Interviewer: The target is a bacterial TNase-like domain-containing protein: MYEYRATVDRIVDGDTVDFIVQLGFNISIKIRTRLAGVDTPERGHPDWGSATTLCRELLVEKALANDRNDMSVIIRTSKTGKYGRWIVHIDGVTDKLAERWPYKK

The starting nanobody, numbered sequentially along its chain, is: EVQLVESGGGLVQAGGSLRLSCAASGSISNIIDQRWYRQAPGKQRELVASIDENGNTNYVDSVKGRFTISRDNAENTLYLQMNSLKPEDTAVYYCWDLIKQGGLRNYWGQGTQVTVSS

Predicted structure:
Amino acid sequence: MYEYRATVDRIVDGDTVDFIVQLGFNISIKIRTRLAGVDTPERGHPDWGSATTLCRELLVEKALANDRNDMSVIIRTSKTGKYGRWIVHIDGVTDKLAERWPYKK
Amino acid sequence: EVQLVESGGGLVQAGGSLRLSCAASGSISNIIDQRWYRQAPGKQRELVASIDENGNTNYVDSVKGRFTISRDNAENTLYLQMNSLKPEDTAVYYCWDLIKQGGLRNYWGQGTQVTVSS
Repeated sequence: MYEYRATVDRIVDGDTVDFIVQLGFNISIKIRTRLAGVDTPERGHPDWGSATTLCRELLVEKALANDRNDMSVIIRTSKTGKYGRWIVHIDGVTDKLAERWPYKK
Repeated sequence: EVQLVESGGGLVQAGGSLRLSCAASGSISNIIDQRWYRQAPGKQRELVASIDENGNTNYVDSVKGRFTISRDNAENTLYLQMNSLKPEDTAVYYCWDLIKQGGLRNYWGQGTQVTVSS
């Protein structure tokens, strides 16, 4: 498992977030990630909006805890998921989302 | 860069009203979320109200029905209309913008003091 500093690029929905990941040496990449252990409602579900909003709120709170004005957080990455997305864990974000919408398989 | 400047704070008696303004300058396209926070002495900063890019609003329970967040996109200004003010509303009020500039970036204003006397 690797740790990276990453800036939130886009909150796609409650369990899917795009990041700009810092690799060092002024190199960054954009990746679409799946949040580890989280399975939020899909588009079209009544709770899709509230799940997406909670994800945003948690990421904002995490980012506000540092002295930077970017939406940077530390992500821990693992292997690609079922659909080729990187699986990420974010302390204080993925845990709290999983309390509401755990991955049940 | 984006700069945010609050105004409209002051001293007001309980039951009174104030309208806070937050003027934004710089590259202010692609706003994702705009908020008012407040911080009373010795307390943690708390969210008061938010408005997202679609116009959806949210309020902390203690201000619902009394405060209204709004914006004027033509003047790049965020507002907080505060009615029926209570002493417990006394705080420094901050505006906050979340903007997509490559990744997401957030910006704070310097704050404006609101003091509500009994």

Designer: All structures here are computed, so every effect on binding is a prediction and not a measurement.

Interviewer: What do L98I and K100Y do together in the binder's CDR3?

Designer: They are predicted to weaken binding. I98 rests against target M71, as the leucine does. K100, though, forms a salt bridge with target D9 and a hydrogen bond to its backbone, while tyrosine offers only hydrogen bonding. The lost charge is the likelier cause, although the changes are not separated.

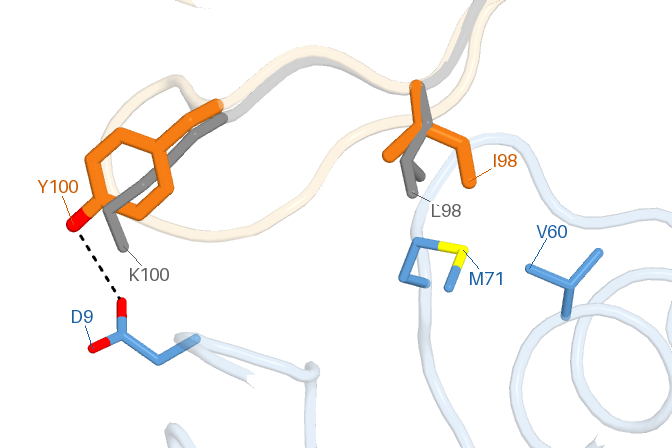
L98I and K100Y near target D9, V60 and M71, with old side chains gray, new ones orange and target residues blue. The close-ups each come from a single predicted structure, whose polar contacts are dashed; a bond that most other predictions lack is treated as absent in the text.

Interviewer: What about K100N alone?

Designer: Predicted binding weakens. The short, neutral asparagine makes no lasting contact with the target, and binder L104 loses its backbone hydrogen bond to target M71. Reaching the acidic D9 on the target's strand seems to call for a long, positive side chain.

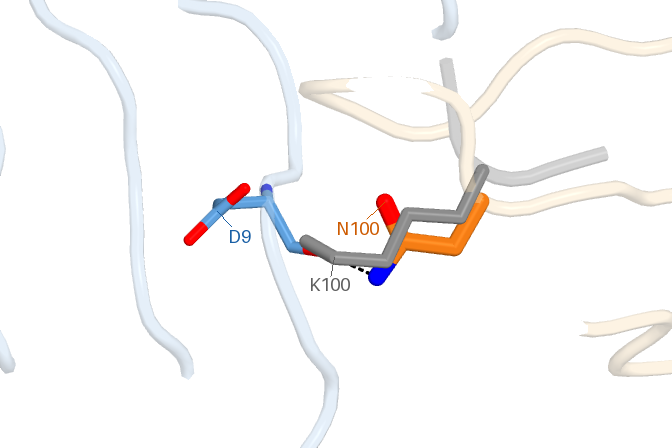
K100N beside target D9.

Interviewer: How does a mutant with G102L and L104I in CDR3 fare?

Designer: It is predicted to weaken binding. G102 only brushes target D9 and I20, and leucine finds no stable contact there. I104 keeps the backbone hydrogen bonds and packing with target V8 and M71, and adds contact with D9. These contacts don't explain the decline.

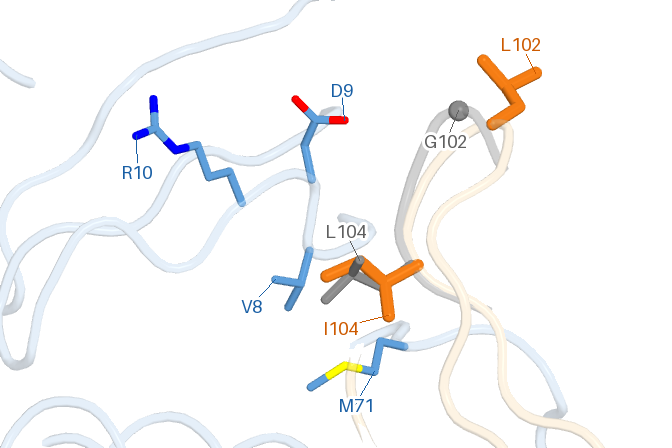
G102L and L104I with target V8, D9, R10 and M71.

Interviewer: And G103L with R105G, in the same loop?

Designer: The pair is expected to weaken binding. Glycine at 105 gives up the arginine's hydrogen bond to target N69 and its contact with D70, while L103 merely grazes target I20. Between them, binder L104 loses its backbone hydrogen bonds to target V8 and M71, so moving the glycine may disturb the loop's shape.

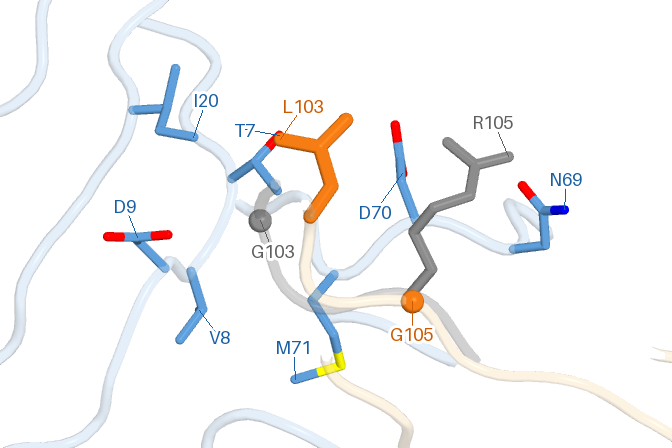
G103L and R105G with target T7, V8, D9, I20, N69, D70 and M71.

Interviewer: What happens with K100W and L104V?

Designer: They are predicted to weaken binding sharply. The mutant has no reliable placement on the target, so its contacts can't be read. Chemically, it removes the charge facing target D9 and shortens the side chain lying against target V8 and M71. Either could matter.

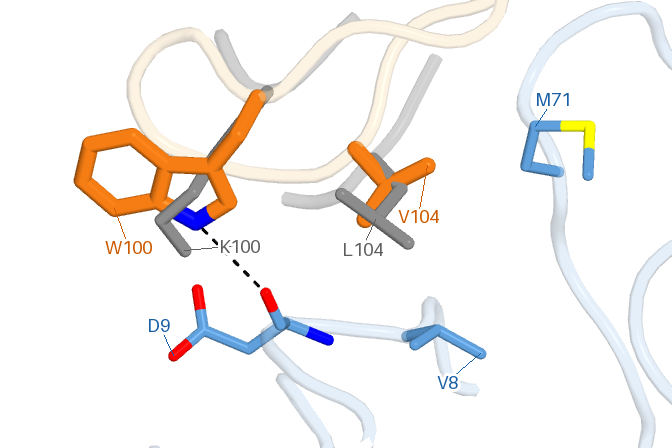
K100W and L104V with target V8, D9 and M71.

Interviewer: How about R105Y and Y107N, toward the end of CDR3?

Designer: Weaker binding is predicted. Y105 lies against N69 and D70 in a target loop but lacks the arginine's hydrogen bond to N69. Position 107 hardly reaches N69 with either side chain. The missing bond may contribute, though Y107N could too.

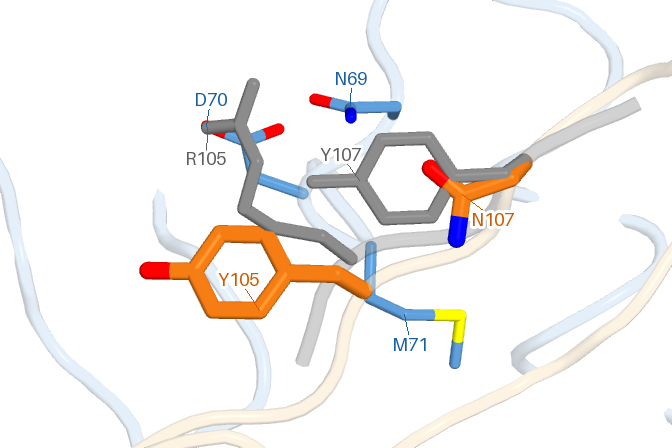
R105Y and Y107N with target N69, D70 and M71.

Interviewer: What comes of D33E in CDR1 with K100R in CDR3?

Designer: This mutant is predicted to strengthen binding and becomes the parent sequence. Both changes keep their charge and extend their reach. E33 retains the salt bridge to R56 on the target's helix, although binder E53 loses its own. R100 retains the salt bridge and backbone hydrogen bond with target D9. Longer side chains may meet these partners more comfortably, but neither change can be credited alone.

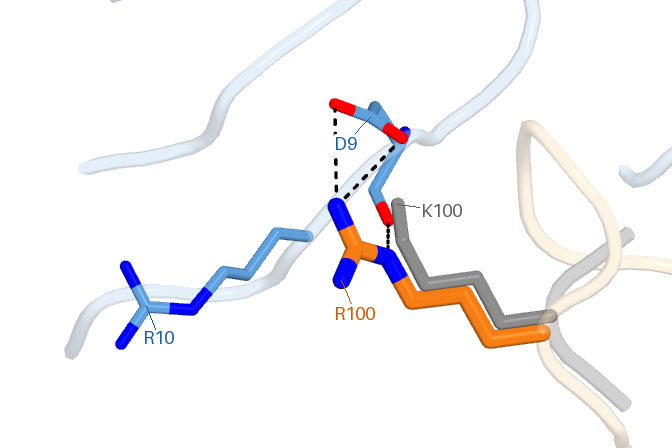
K100R with target D9 and R10.

Interviewer: From that parent sequence, what does E33T do?

Designer: It is predicted to weaken binding greatly. The salt bridge to target R56 disappears, and threonine scarcely reaches that residue. Being short and neutral, it may offer nothing in place of the glutamate.

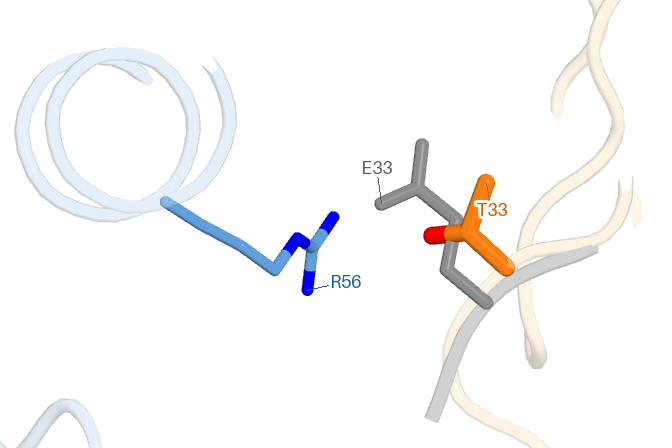
E33T beside target R56.

Interviewer: And R35N, also in CDR1?

Designer: Predicted binding weakens drastically, and the mutant has no dependable docked position. R35 only skims target E57 and V60 in the parent sequence, so direct contacts don't account for this. Its charge may complement the helix's acidic residues, or it may support the binder's own structure.

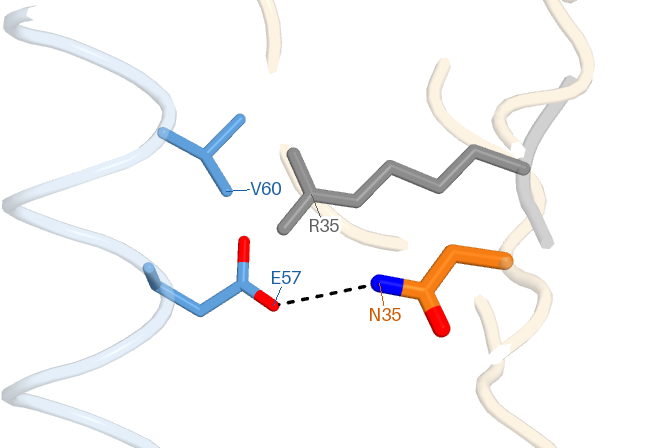
R35N with target E57 and V60.

Interviewer: What about N58K in CDR2 together with N106A in CDR3?

Designer: They are predicted to strengthen binding, and both enter the parent sequence. N58 has no persistent target contact, whereas lysine reaches a salt bridge with target E57. A106 drops the asparagine's extra hydrogen bond to target N69 but keeps the backbone pairing and packing, and the binder's framework W108 gains a hydrogen bond to N69. The new charge pair is a plausible reason, though it isn't isolated.

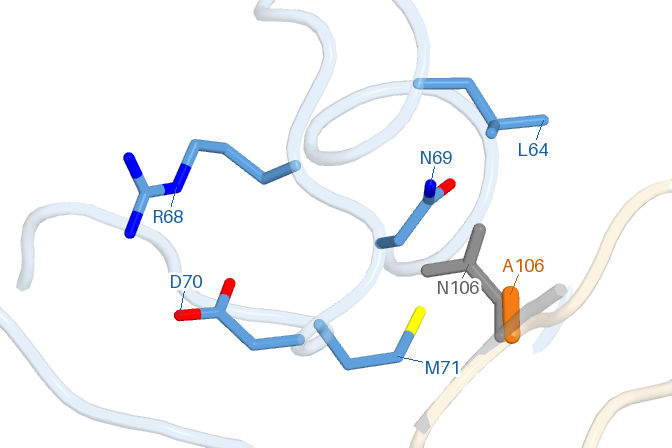
N106A with target L64, R68, N69, D70 and M71.

Interviewer: What does L104W do in CDR3?

Designer: It is predicted to strengthen binding and is carried into the parent sequence. Leucine contacts target V8 and M71. Tryptophan keeps those and the backbone hydrogen bond to V8, and extends to target I11, R56, L59 and V60. Its broad ring appears to fill a largely hydrophobic space between strand and helix.

The binder's other contacts shift too. D52 gains a salt bridge to target R56, and W96 settles against target L64 and M71. L98 lets go of target R56 and M71, and A106 loses its backbone bond to target N69.

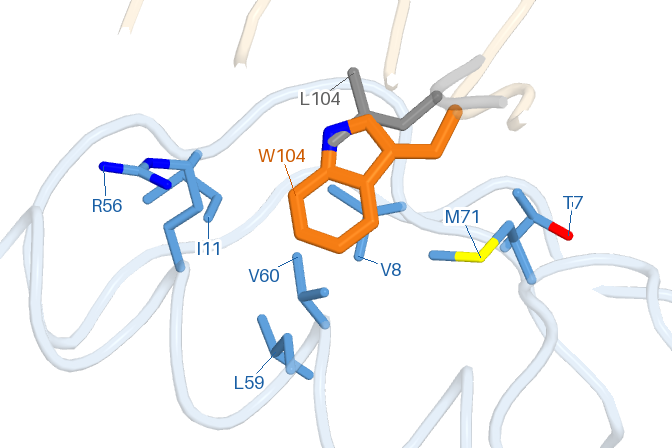
L104W among target V8, I11, R56, L59, V60 and M71.

Interviewer: Next door, how does G103D fare?

Designer: The change is predicted to weaken binding. Glycine lightly touches target V8, D9 and I20. Aspartate gains a hydrogen bond and packing with target T7, but binder R100 loses its close packing against target D9. A negative charge near D9 may be unwelcome, or the loop may need glycine's flexibility.

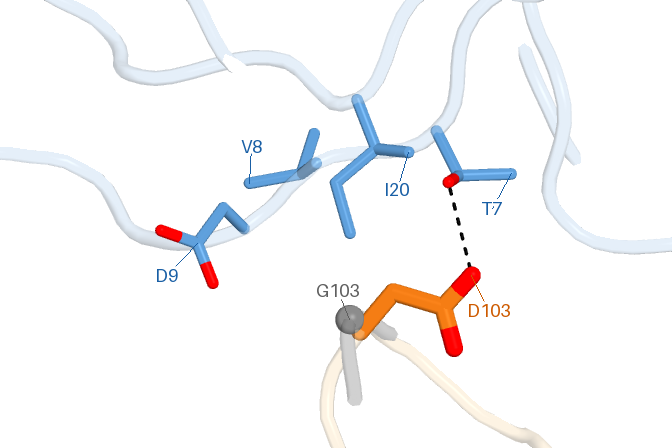
G103D with target T7, V8, D9 and I20.

Interviewer: What about W104R?

Designer: A large weakening of binding is predicted, with no trustworthy arrangement of the complex. Arginine would presumably put a positive charge among the target's hydrophobic V8, I11, L59 and V60, close to the like-charged R56, while giving up the ring that covers them.

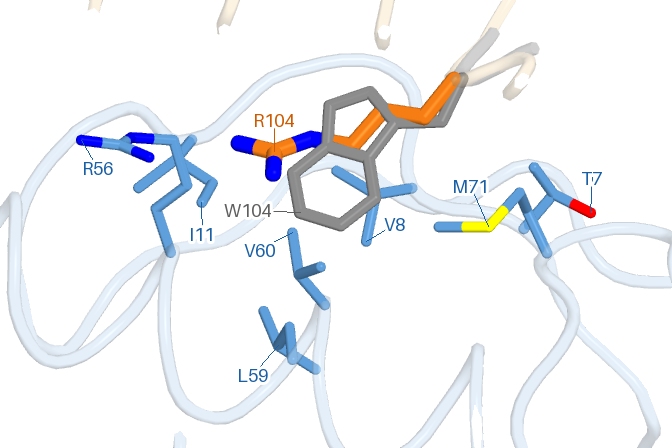
W104R, laid onto the parent sequence's pose, with target V8, I11, R56, L59, V60 and M71.

Interviewer: And E33Y combined with G103V?

Designer: Together they are expected to weaken binding severely. Y33 lies against target R56 and V60 without the salt bridge, and binder D52 also loses its bridge to R56. V103 adds contact with target T7 and I20, and binder L98 regains target M71. Leaving R56 without its acidic partners could be costly, as could replacing the glycine.

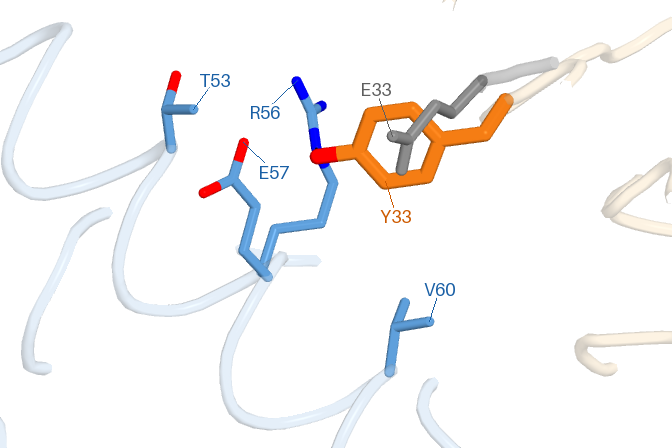
E33Y with target T53, R56, E57 and V60.

Interviewer: How do I32L and R35Y behave in CDR1?

Designer: They are predicted to weaken binding substantially. In this parent sequence R35 forms a salt bridge with target E61, while tyrosine only grazes target V60. L32 goes from faint contact with target R56 to a backbone hydrogen bond, binder E53 replaces D52 as a partner for R56, and binder Y37 and W108 meet target L64. Those gains don't compensate. Alongside R35N, this suggests that arginine matters at 35.

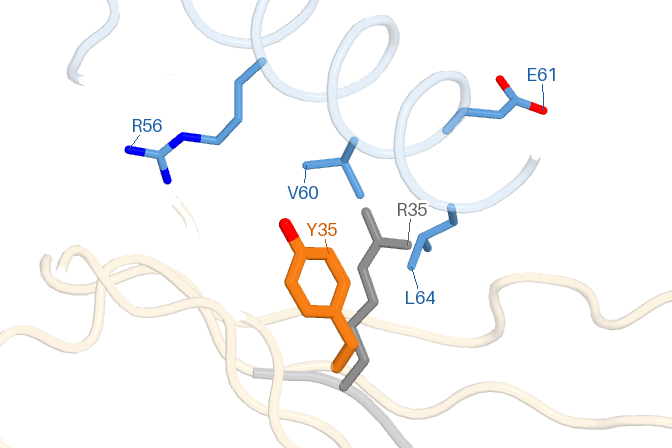
R35Y with target R56, V60, E61 and L64.

Interviewer: What is the effect of I99L with W104A in CDR3?

Designer: Much weaker binding is predicted. Neither residue at 99 engages the target. A104 keeps the backbone hydrogen bond to target V8, but its packing shrinks to M71. Binder W96 also loses target L64 and M71, and R100 loosens against target D9. Smaller gains at binder R35, L98 and A106 apparently cannot replace the ring.

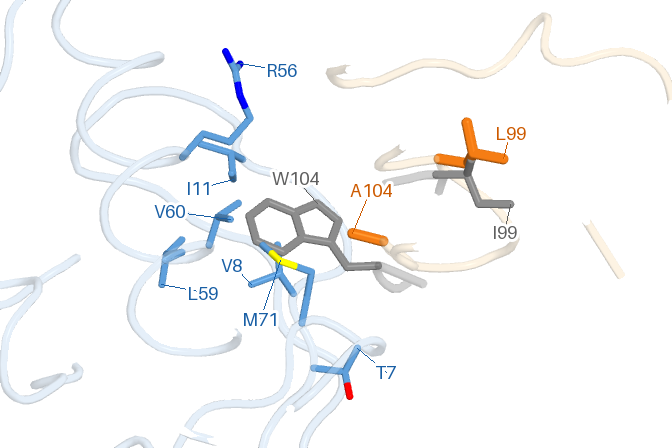
I99L and W104A with target V8, I11, R56, L59, V60 and M71.

Interviewer: And W104A paired with K58T?

Designer: This too is predicted to weaken binding markedly. The same packing disappears around binder positions 96, 100 and 104, and threonine loses the lysine's salt bridge to target E57. Since both mutants share W104A, it is the likely main cause, and the separate cost of K58T stays unknown.

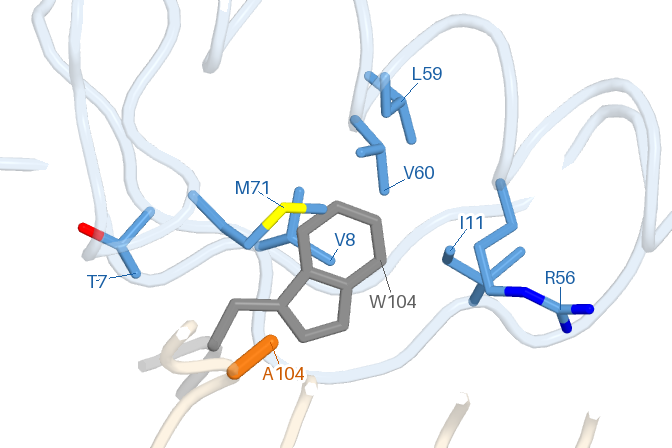
W104A with target V8, I11, R56, L59, V60 and M71.

Interviewer: What about W96D and W104Y, both in CDR3?

Designer: Predicted binding weakens steeply. W96 covers target V60, L64 and M71, a greasy patch ill suited to aspartate, which just skims L64. Y104 keeps target V8, R56 and V60 but misses I11, L59 and M71. Binder D52 loses its bridge to target R56, and new contacts from binder I32, L98 and W108 don't make up the difference. How tyrosine would do alone remains open.

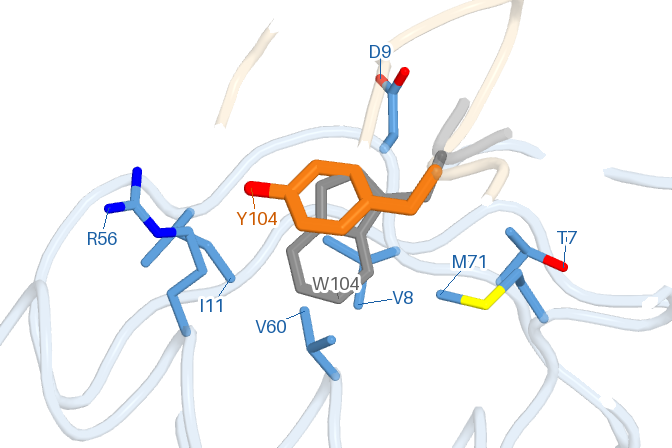
W104Y with target V8, D9, I11, R56, V60 and M71.

Interviewer: What does E33L do?

Designer: It is predicted to leave binding about unchanged, so the parent sequence keeps E33. Leucine gives up the salt bridge and only brushes target R56 and V60, while binder L98 regains target M71. The bridge is therefore dispensable here, perhaps because binder D52 now also pairs with R56. E33T comes from an earlier parent sequence without that pairing, so either the setting or the side chain could explain the difference.

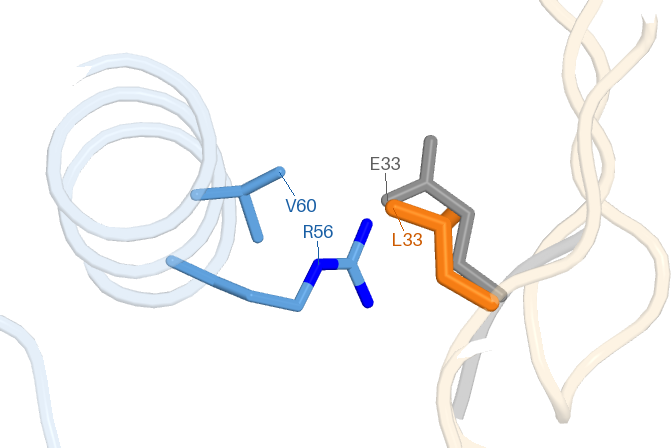
E33L with target R56 and V60.

Interviewer: Which design comes out best overall?

Designer: The one carrying D33E, N58K, K100R, L104W and N106A. Its modelled interface is confident, and it is predicted to bind far more strongly than the starting nanobody: EVQLVESGGGLVQAGGSLRLSCAASGSISNIIEQRWYRQAPGKQRELVASIDENGNTKYVDSVKGRFTISRDNAENTLYLQMNSLKPEDTAVYYCWDLIRQGGWRAYWGQGTQVTVSS

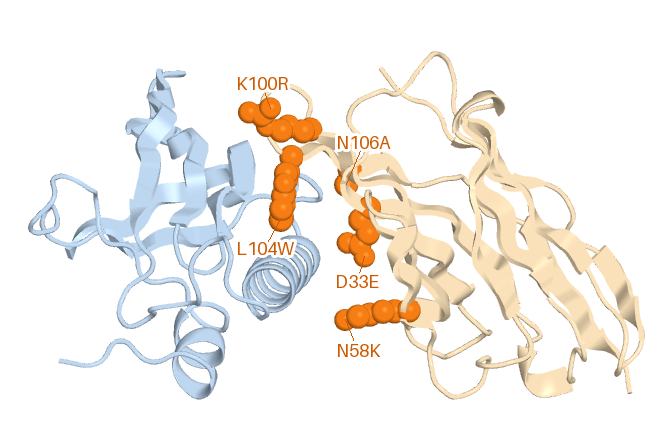
The whole final complex, with the target pale blue, the binder pale orange and side chains that differ from the start as orange spheres.

Interviewer: So what does this target want from a binder?

Designer: The predictions favor a hydrophobic center bordered by matched charges. Tryptophan at binder position 104 has the clearest support, spanning target V8, I11, R56, L59, V60 and M71 while its backbone bonds to V8. Beside it, binder W96 covers target V60, L64 and M71, and the small A106 also meets M71.

Around that center, they favor long, positive binder side chains facing the target's acids: R100 for D9, R35 for E61 and, less certainly, K58 for E57. Target R56 pairs with binder D52 and E33, although leucine is tolerated at 33 in the final setting.

They disfavor small or charged replacements for the tryptophans, neutral residues at binder positions 35 and 100, and replacing the glycine at 103. Added contacts at the edges are not expected to repay the loss of central packing.